# Designing a minibinder against a universal stress protein, one swap at a time

The target is a universal stress protein from Roseibium.

Target sequence: MITKILVALDIADEASSEHLLKTASDLSKLHSAELHALMVVPTYRMPLVGSYFEPKDEEAMLRRAKEAFLSFLQDKAPEEQQVKGHIAHGTIYDEINRVAESLGCQLIVLGAHRPELSDYLLGPNAARVVRHARQSVYVVRDDTE

Starting binder, 75 residues: GVKVRREGNRLILEKTETRIDESGREEEVIYRIIYREDPDSGELRPIGKALEIDGLSFIKSDVEDFEKYKEVFLN

Predicted structure:
Amino acid sequence: MITKILVALDIADEASSEHLLKTASDLSKLHSAELHALMVVPTYRMPLVGSYFEPKDEEAMLRRAKEAFLSFLQDKAPEEQQVKGHIAHGTIYDEINRVAESLGCQLIVLGAHRPELSDYLLGPNAARVVRHARQSVYVVRDDTE
Amino acid sequence: GVKVRREGNRLILEKTETRIDESGREEEVIYRIIYREDPDSGELRPIGKALEIDGLSFIKSDVEDFEKYKEVFLN
Repeated sequence: MITKILVALDIADEASSEHLLKTASDLSKLHSAELHALMVVPTYRMPLVGSYFEPKDEEAMLRRAKEAFLSFLQDKAPEEQQVKGHIAHGTIYDEINRVAESLGCQLIVLGAHRPELSDYLLGPNAARVVRHARQSVYVVRDDTE
Repeated sequence: GVKVRREGNRLILEKTETRIDESGREEEVIYRIIYREDPDSGELRPIGKALEIDGLSFIKSDVEDFEKYKEVFLN
């Protein structure tokens, strides 16, 4: 039984994120499930330098992400849909799977974006989420006509 | 105090604290630790930590990342 849905968003692409959030909202209503929206702030790792950037750069990125995501949800969440927003920091596909597990979600909703997408949740991340998720995964494609 | 709730084999501990924001207004910060309970042994394994403010949560399964960035998320 689906009682919690996690939708993974890349809010740098507002149009795709809006579409994805709408689809997840429809699924939330269909199942009477809580809707959880996740944004992952990626960790940029250099193999030879280990796991660390300068802490101030990562802090600034997280702060900007918090502000942007709050604004996006306030502005774009469907009316009458309660959305619980979450920010994680790490490897995008790992955090999607781990947060879904931590929150107890049964369904992960994510996009299958076109090749020139800006990186993080899409294309290769979607494939890795599907490969490793213990939950059901709903992959949303763009309406191409 | 600390509130405890169960969702299947997950145990969630919550603590609510009040703080004063930059404009002098009170706001609530909710801290969560999420455990998975082993159904055979009853052992609790932490699988996440979170904090919530203004209806937005910062959540991590890695305690070091959570502690490193929690103050950034609060401010």

Nothing here was tested in the lab: the structures and the effects on binding are all model predictions.

1. Q: The template, meaning the best design so far, is for now the starting binder. On its strand 5, S57 pairs backbone to backbone with the target's G85 and I87, and its side chain hydrogen-bonds to H86. K60, farther along, forms a salt bridge with the target's E95 and a hydrogen bond to the backbone of H89. Could you give me your best estimate of whether S57M/K60V strengthens, weakens or preserves binding to the target?

A: Preserves it, by this estimate, so the template stays as it is. M57 keeps the backbone pairing and still rests against H86, while V60 has only slight contact with H89. The kept pairing may offset the lost polar contacts.

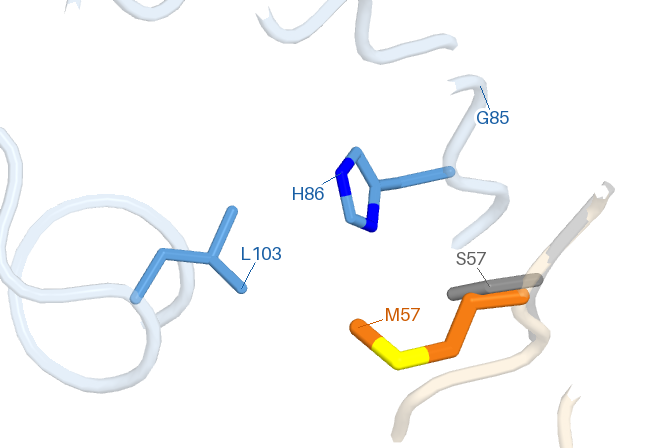
The S57M swap on the binder, with the old side chain in gray, the new one in orange and the target's G85, H86 and L103 in blue. In every panel, a dashed line is a polar contact in that particular model; some don't hold up in repeat predictions, and the text doesn't count them.

2. Q: S57V returns to the same strand position, with its pairing to G85 and I87 and its bond to H86. Y69H is on the binder's helix, where the tyrosine hydrogen-bonds to the target's E58 and lies against E58, L62 and H89. What verdict would you give S57V/Y69H for binding the target?

A: Unfavourable; predicted binding goes down by a large margin, and the template is kept. The model can't place this binder reliably, so there are no new contacts to read. One possible reason is that histidine is smaller than tyrosine and fills less of the space by L62, but the pair can't be separated.

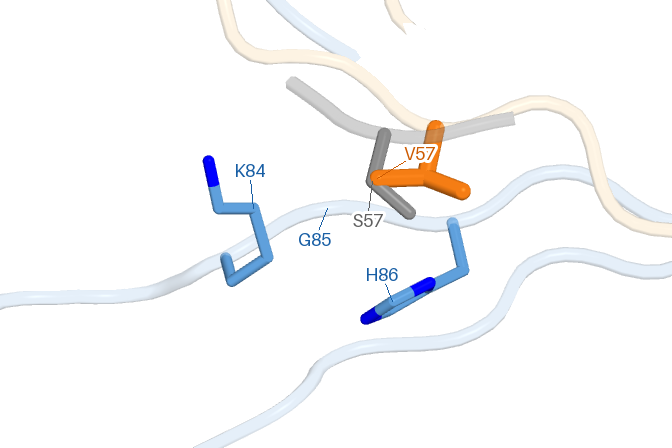
The S57V swap beside the target's K84, G85 and H86.

3. Q: L56, on strand 5, sits in a largely greasy patch of the target made by K66, F69, L70, G85 and I87. V72, on the helix, touches E59, L62 and R63. Would the L56A/V72L variant bind the target weaker than the template, or stronger?

A: Much weaker, most likely, according to the model, and the template is unchanged. No dependable arrangement emerges. Alanine is much smaller than leucine and probably leaves the patch underfilled, though V72L may contribute.

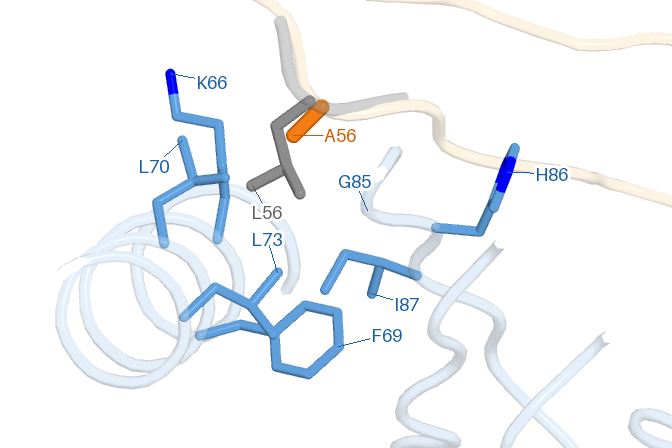
The L56A swap beside the target's K66, F69, L70, L73, G85, H86 and I87.

4. Q: D54 is in the loop before strand 5 and only grazes the target's L70. Y69 has the helix contacts with E58, L62 and H89 described above. Could you give me your best estimate of whether D54W/Y69H strengthens, weakens or preserves binding?

A: Weakens it greatly, by this estimate, and the template stands. Again the model finds no trustworthy placement. Tryptophan is far bulkier than aspartate and may not fit here, but Y69H is also present, so the cause stays open.

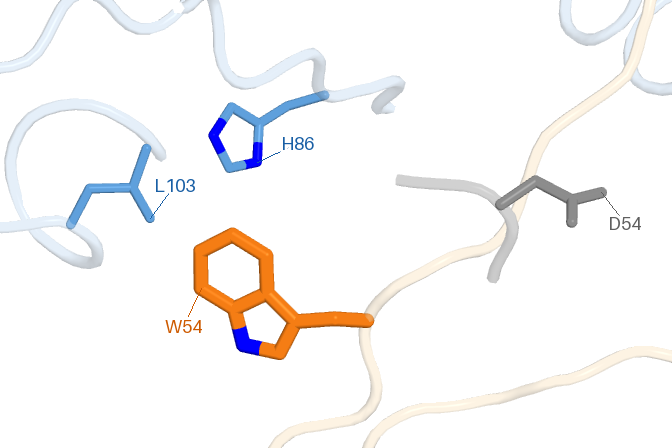
The D54W swap, laid onto the earlier design's pose, with the target's H86 and L103.

5. Q: D54E makes the loop's acidic side chain slightly longer. D65N removes a charge from another loop, at a residue with no lasting contact with the target. What verdict would you give D54E/D65N for binding the target?

A: Unfavourable; predicted binding goes down plainly, and the template is retained. E54 does gain a salt bridge with the target's K66, and N65 comes lightly near S51 and Y52. These contacts don't explain the loss.

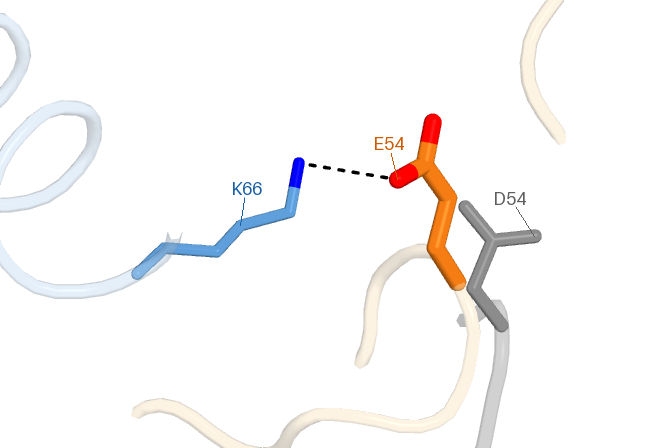
The D54E swap beside the target's K66.

6. Q: R36, on strand 3, forms a salt bridge with the target's E101, though it also lies near the like-charged R134. L56 fills the patch around F69, L70 and I87. Would the R36Y/L56S variant bind weaker than the template, or stronger?

A: Far weaker, most likely, in the model's view, and neither swap is carried forward. The predicted complex is too uncertain to show new contacts. Serine is small and polar, a poor match for a greasy patch, and tyrosine can't replace arginine's charge opposite E101. Either could be responsible.

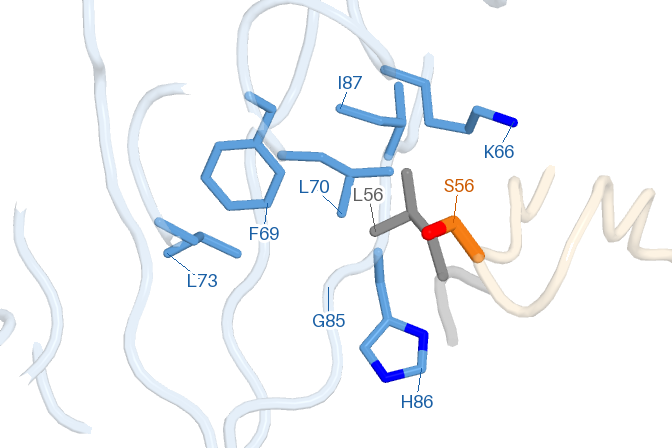
The L56S swap beside the target's K66, F69, L70, L73, G85, H86 and I87.

7. Q: S57D puts an acid on the strand that pairs with G85 and I87, at the residue touching H86. S61G strips the side chain from a loop residue that rests on the target's R98. Could you give me your best estimate of whether S57D/S61G strengthens, weakens or preserves binding?

A: Weakens it severely, by this estimate, so the template remains. The model loses confidence in how the partners meet. A negative charge may be poorly tolerated at 57, while glycine also gives up the side chain that met R98.

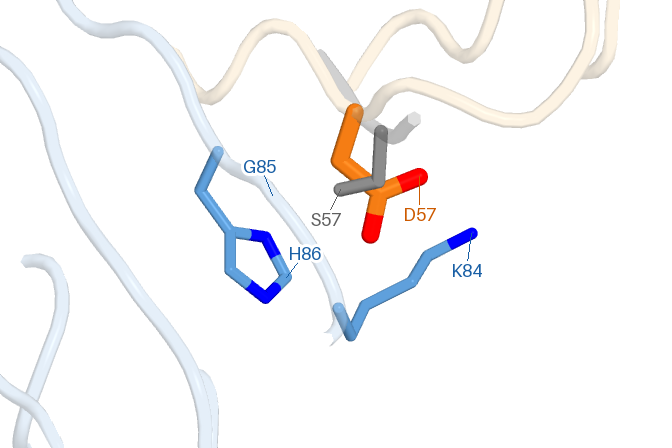
The S57D swap beside the target's K84, G85 and H86.

8. Q: E7, on strand 1, forms a salt bridge with the target's K4. F58, on strand 5, packs against L62 and I87. What verdict would you give E7K/F58Y for binding the target?

A: Unfavourable; predicted binding goes down sharply, and the template is kept. No reliable interface remains to inspect. K7 would set positive against positive at K4, and Y58 would bring a polar hydroxyl to a greasy contact. Both are plausible causes.

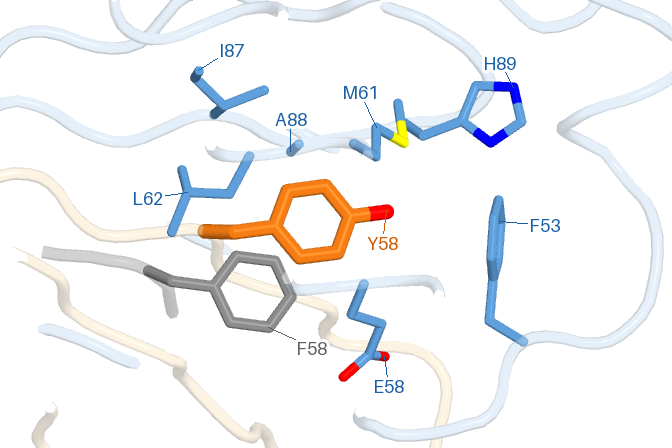
The F58Y swap beside the target's F53, E58, M61, L62, I87, A88 and H89.

9. Q: G48, on strand 4, makes only slight contact with the target's S102. L56 still fills the patch formed by K66, F69, L70, G85 and I87. Would the G48A/L56I variant bind weaker than the template, or stronger?

A: Stronger, most likely, by a plain margin in the predictions. Both swaps are carried forward, so the template now has A48 and I56. I56 touches the same five target residues as L56 did, and A48 still has only slight contact with S102. Isoleucine matches leucine in size and greasiness, which fits the kept contacts but doesn't explain the gain.

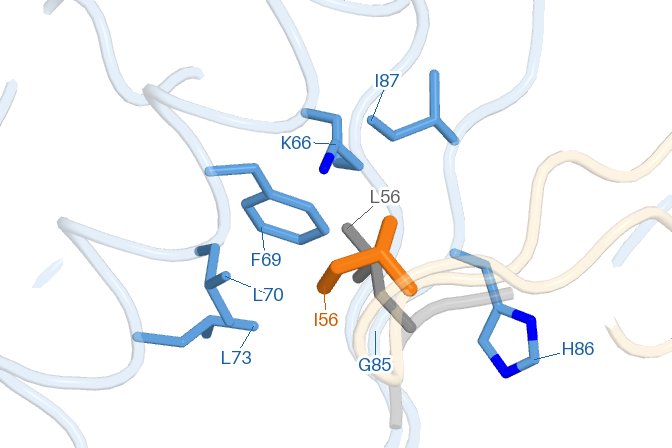
The L56I swap beside the target's K66, F69, L70, L73, G85, H86 and I87.

10. Q: In the new template, E7 still forms a salt bridge with the target's K4, and D54 now forms one with K66. Could you give me your best estimate of whether E7R/D54L strengthens, weakens or preserves binding?

A: Weakens it heavily, by this estimate, and the template holds. The binder's position can't be predicted with confidence. The likely reason is charge: R7 would face K4 with the same sign, and L54 can't pair with K66. The two effects aren't separated.

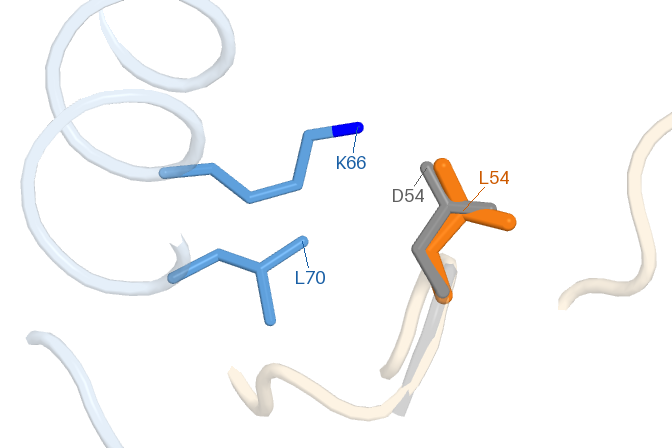
The D54L swap beside the target's K66 and L70.

11. Q: I56 fills the greasy patch, and its neighbour S57 pairs with G85 and I87 while touching H86. What verdict would you give I56F/S57D for binding the target?

A: Unfavourable; predicted binding goes down by a wide margin, and the template is unchanged. No firm pose comes out. Phenylalanine is greasy but larger than isoleucine, so it may overfill the patch, and D57 again adds a negative charge.

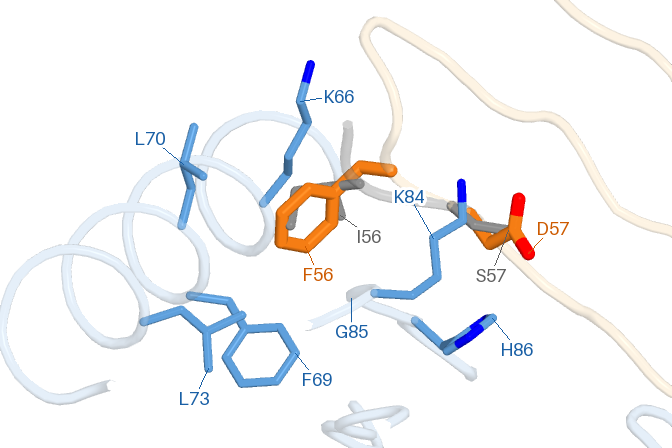
The I56F and S57D swaps beside the target's K66, F69, L70, L73, K84, G85 and H86.

12. Q: E27, on strand 3, has no lasting contact with the target. I59, on strand 5, pairs by backbone with I87 and packs on V99 and L103. Would the E27P/I59F variant bind weaker than the template, or stronger?

A: Weaker, most likely, by a plain predicted margin, so the template stays. F59 keeps the pairing and adds contacts with H86 and S102, while P27 touches nothing. Elsewhere, the binder's R10 loses its salt bridge and hydrogen bond to E101. The bulkier ring may have disturbed the fit nearby.

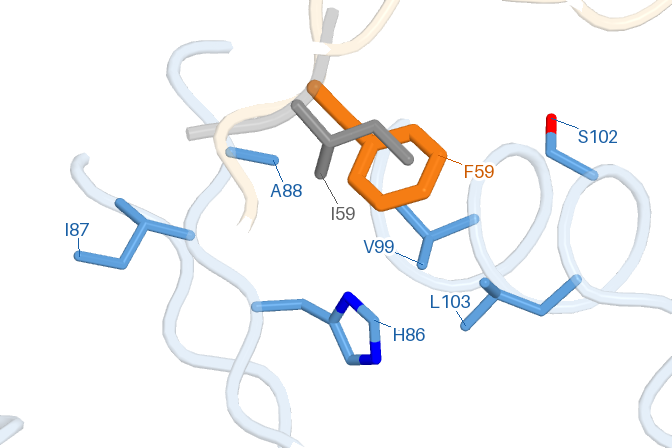
The I59F swap beside the target's H86, I87, A88, V99, S102 and L103.

13. Q: I47, on strand 4, lies against the target's S102, and I59 packs on V99 and L103. Could you give me your best estimate of whether I47D/I59E strengthens, weakens or preserves binding?

A: Weakens it drastically, by this estimate, and both isoleucines remain in the template. The model offers no settled complex. E59 would put a charge against greasy V99 and L103, a probable cause, though I47D can't be excluded.

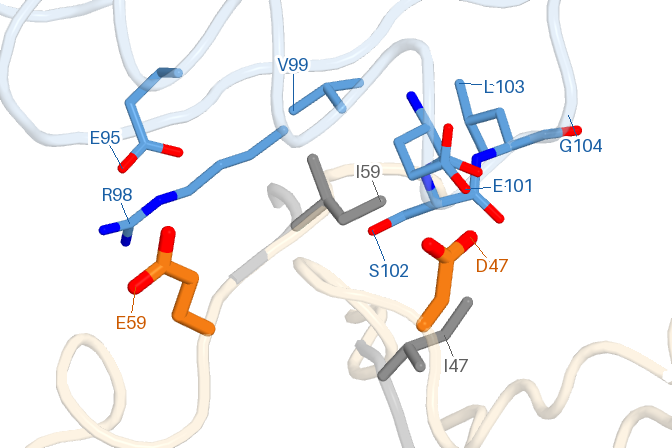
The I59E and I47D swaps, laid onto the earlier design's pose, with the target's E95, R98, V99, E101, S102, L103 and G104.

14. Q: R10, on strand 2, forms a salt bridge with the target's E101, hydrogen-bonds to the backbone of E101 and S102, and touches G104. S61, in a loop, rests on R98 and hydrogen-bonds to S102. What verdict would you give R10H/S61Y for binding the target?

A: Unfavourable; predicted binding goes down plainly, and the template is kept. H10 holds on to S102 but loses E101. Y61 still meets R98 and gains a hydrogen bond to the backbone of V99. The lost salt bridge is a likely cause, with S61Y a possible contributor.

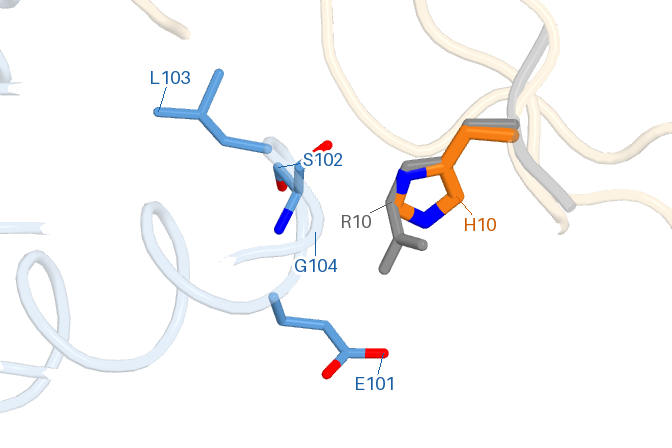
The R10H swap beside the target's E101, S102, L103 and G104.

15. Q: E22 is in a loop, and K60 is near the end of strand 5. Neither has a lasting contact with the target in the current template. Would the E22P/K60R variant bind weaker than the template, or stronger?

A: Stronger, most likely, with a plain predicted gain. P22 and R60 join A48 and I56 in the template. P22 now packs on the target's R63, while R60 still touches nothing. The binder's I53 also gains contact with K66. The added contacts may help, but the pair was only tried together.

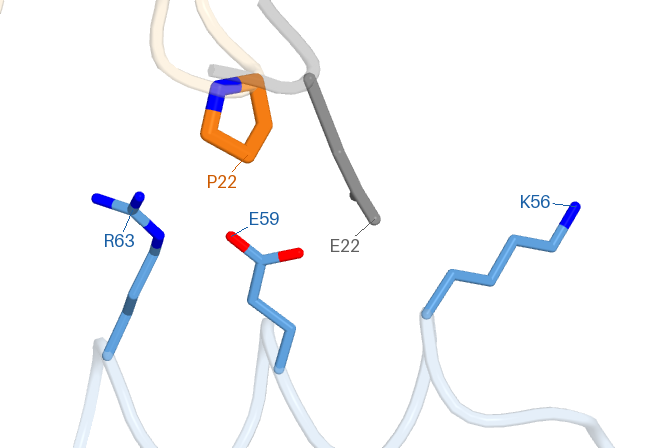
The E22P swap beside the target's K56, E59 and R63.

16. Q: L51, on strand 4, and F66, on the helix, both lack lasting contact with the target. Could you give me your best estimate of whether L51R/F66Y strengthens, weakens or preserves binding?

A: Preserves it, by this estimate, so the template doesn't change. R51 forms a salt bridge with the target's E59 but also sits near the like-charged R63, which may cancel the benefit. Y66 still makes no contact.

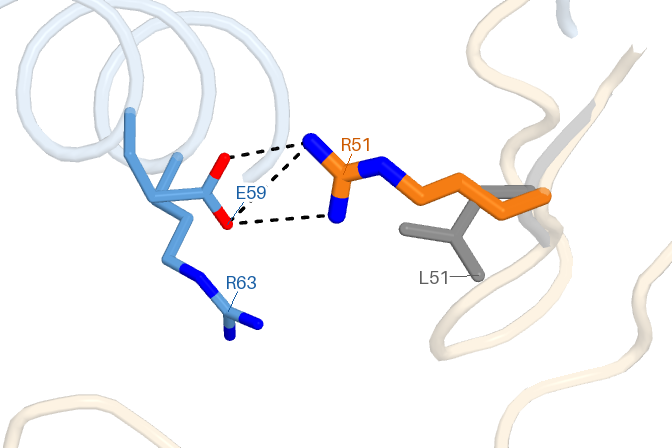
The L51R swap beside the target's E59 and R63.

17. Q: E7 forms its salt bridge with K4 but lies close to the target's E34, which has the same charge. L51 again starts without contact. What verdict would you give E7D/L51R for binding the target?

A: Neutral; predicted binding is flat, and the template stays. D7 keeps the bridge to K4 and is no longer noted near E34. R51 again pairs with E59 beside R63. Keeping the acid at 7 probably preserves what matters there.

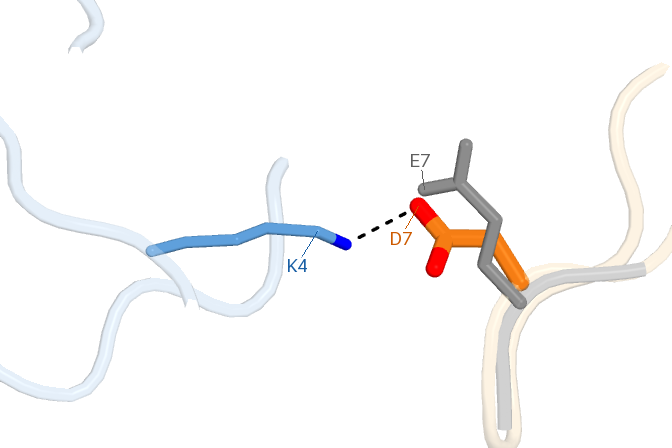
The E7D swap beside the target's K4.

18. Q: I56 fills the patch around F69, L70 and I87, and I59 packs on V99 and L103 while pairing with I87. Would the I56N/I59L variant bind weaker than the template, or stronger?

A: Much weaker, most likely, by the model's reckoning, and the template is retained. No credible placement is found. Polar asparagine is a poor match for the greasy patch and is the likelier culprit, but I59L was never tried alone.

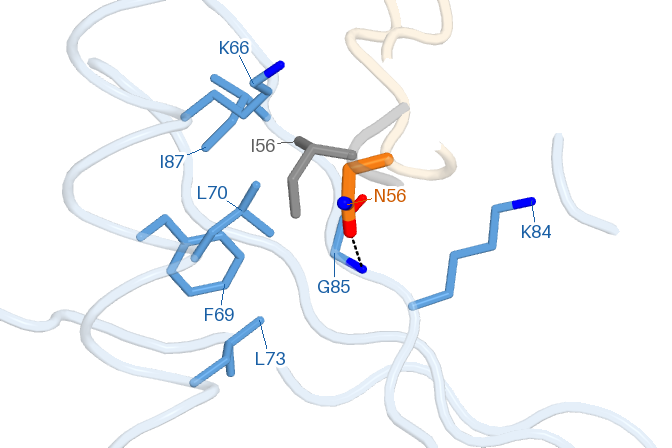
The I56N swap beside the target's K66, F69, L70, L73, K84, G85 and I87.

19. Q: R36 forms a salt bridge with the target's E101, and I59 packs on V99 and L103. Could you give me your best estimate of whether R36H/I59V strengthens, weakens or preserves binding?

A: Weakens it plainly, by this estimate, so the template stands. H36 loses all lasting contact. V59 keeps the backbone pairing and V99, gains H86 and loses L103. The missing charge pair and the smaller side chain could each play a part.

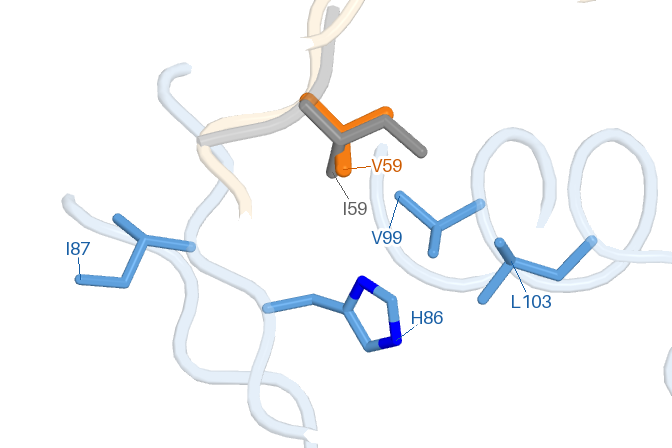
The I59V swap beside the target's H86, I87, V99 and L103.

The best design overall is therefore the starting binder with E22P, G48A, L56I and K60R, and it is predicted to bind better than the start.

Final binder: GVKVRREGNRLILEKTETRIDPSGREEEVIYRIIYREDPDSGELRPIAKALEIDGISFIRSDVEDFEKYKEVFLN

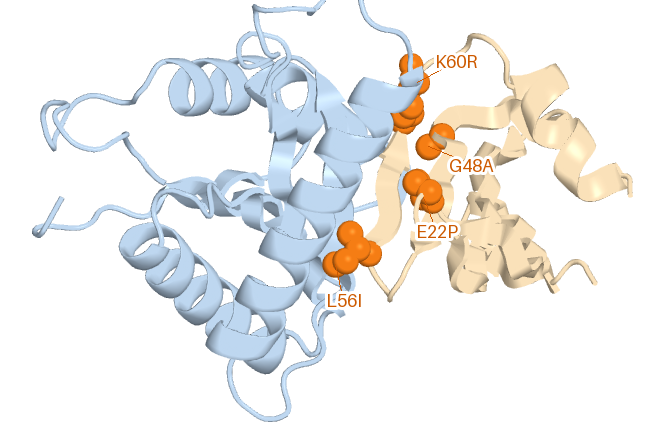
The whole final complex, with the target in pale blue, the binder in pale orange and the side chains that differ from the start as orange spheres.

**What this target wants from a binder**

The predictions favor a binder whose strand 5 pairs with the target's G85 and I87 and carries greasy side chains on both sides of that pairing. Position 56 appears to want a medium-sized one, facing K66, F69, L70, G85 and I87. Leucine and isoleucine both work there, while every design with alanine, serine, asparagine or phenylalanine fell far behind, always with a second swap present. Position 59 favors isoleucine against V99 and L103: designs with valine, phenylalanine, leucine or glutamate all did worse, again in company. Phenylalanine at 58 suits L62 and I87, though tyrosine was tried only alongside a charge reversal at 7.

Position 57 is harder to read. Serine works and methionine was tolerated, but the designs with valine or aspartate lost heavily. Aspartate did so twice, so an acid there looks unwise.

Around the greasy center, the predictions favor matched charges. Position 7 wants an acid for K4, and either glutamate or aspartate serves. Positions 10 and 36 favor arginine facing E101, and aspartate at 54 suits K66. The gain with proline at 22, which touches R63, came together with K60R, so its own share is unknown. Arginine at 51 finds E59 but brought no predicted benefit.

The things to avoid are small or polar residues at 56, positive charge at 7, and loss of the arginines near E101. Histidine at 69 is also suspect, since both designs carrying it did far worse. A new contact is no guarantee either: D54E gained a salt bridge, yet its design was still predicted to bind less well.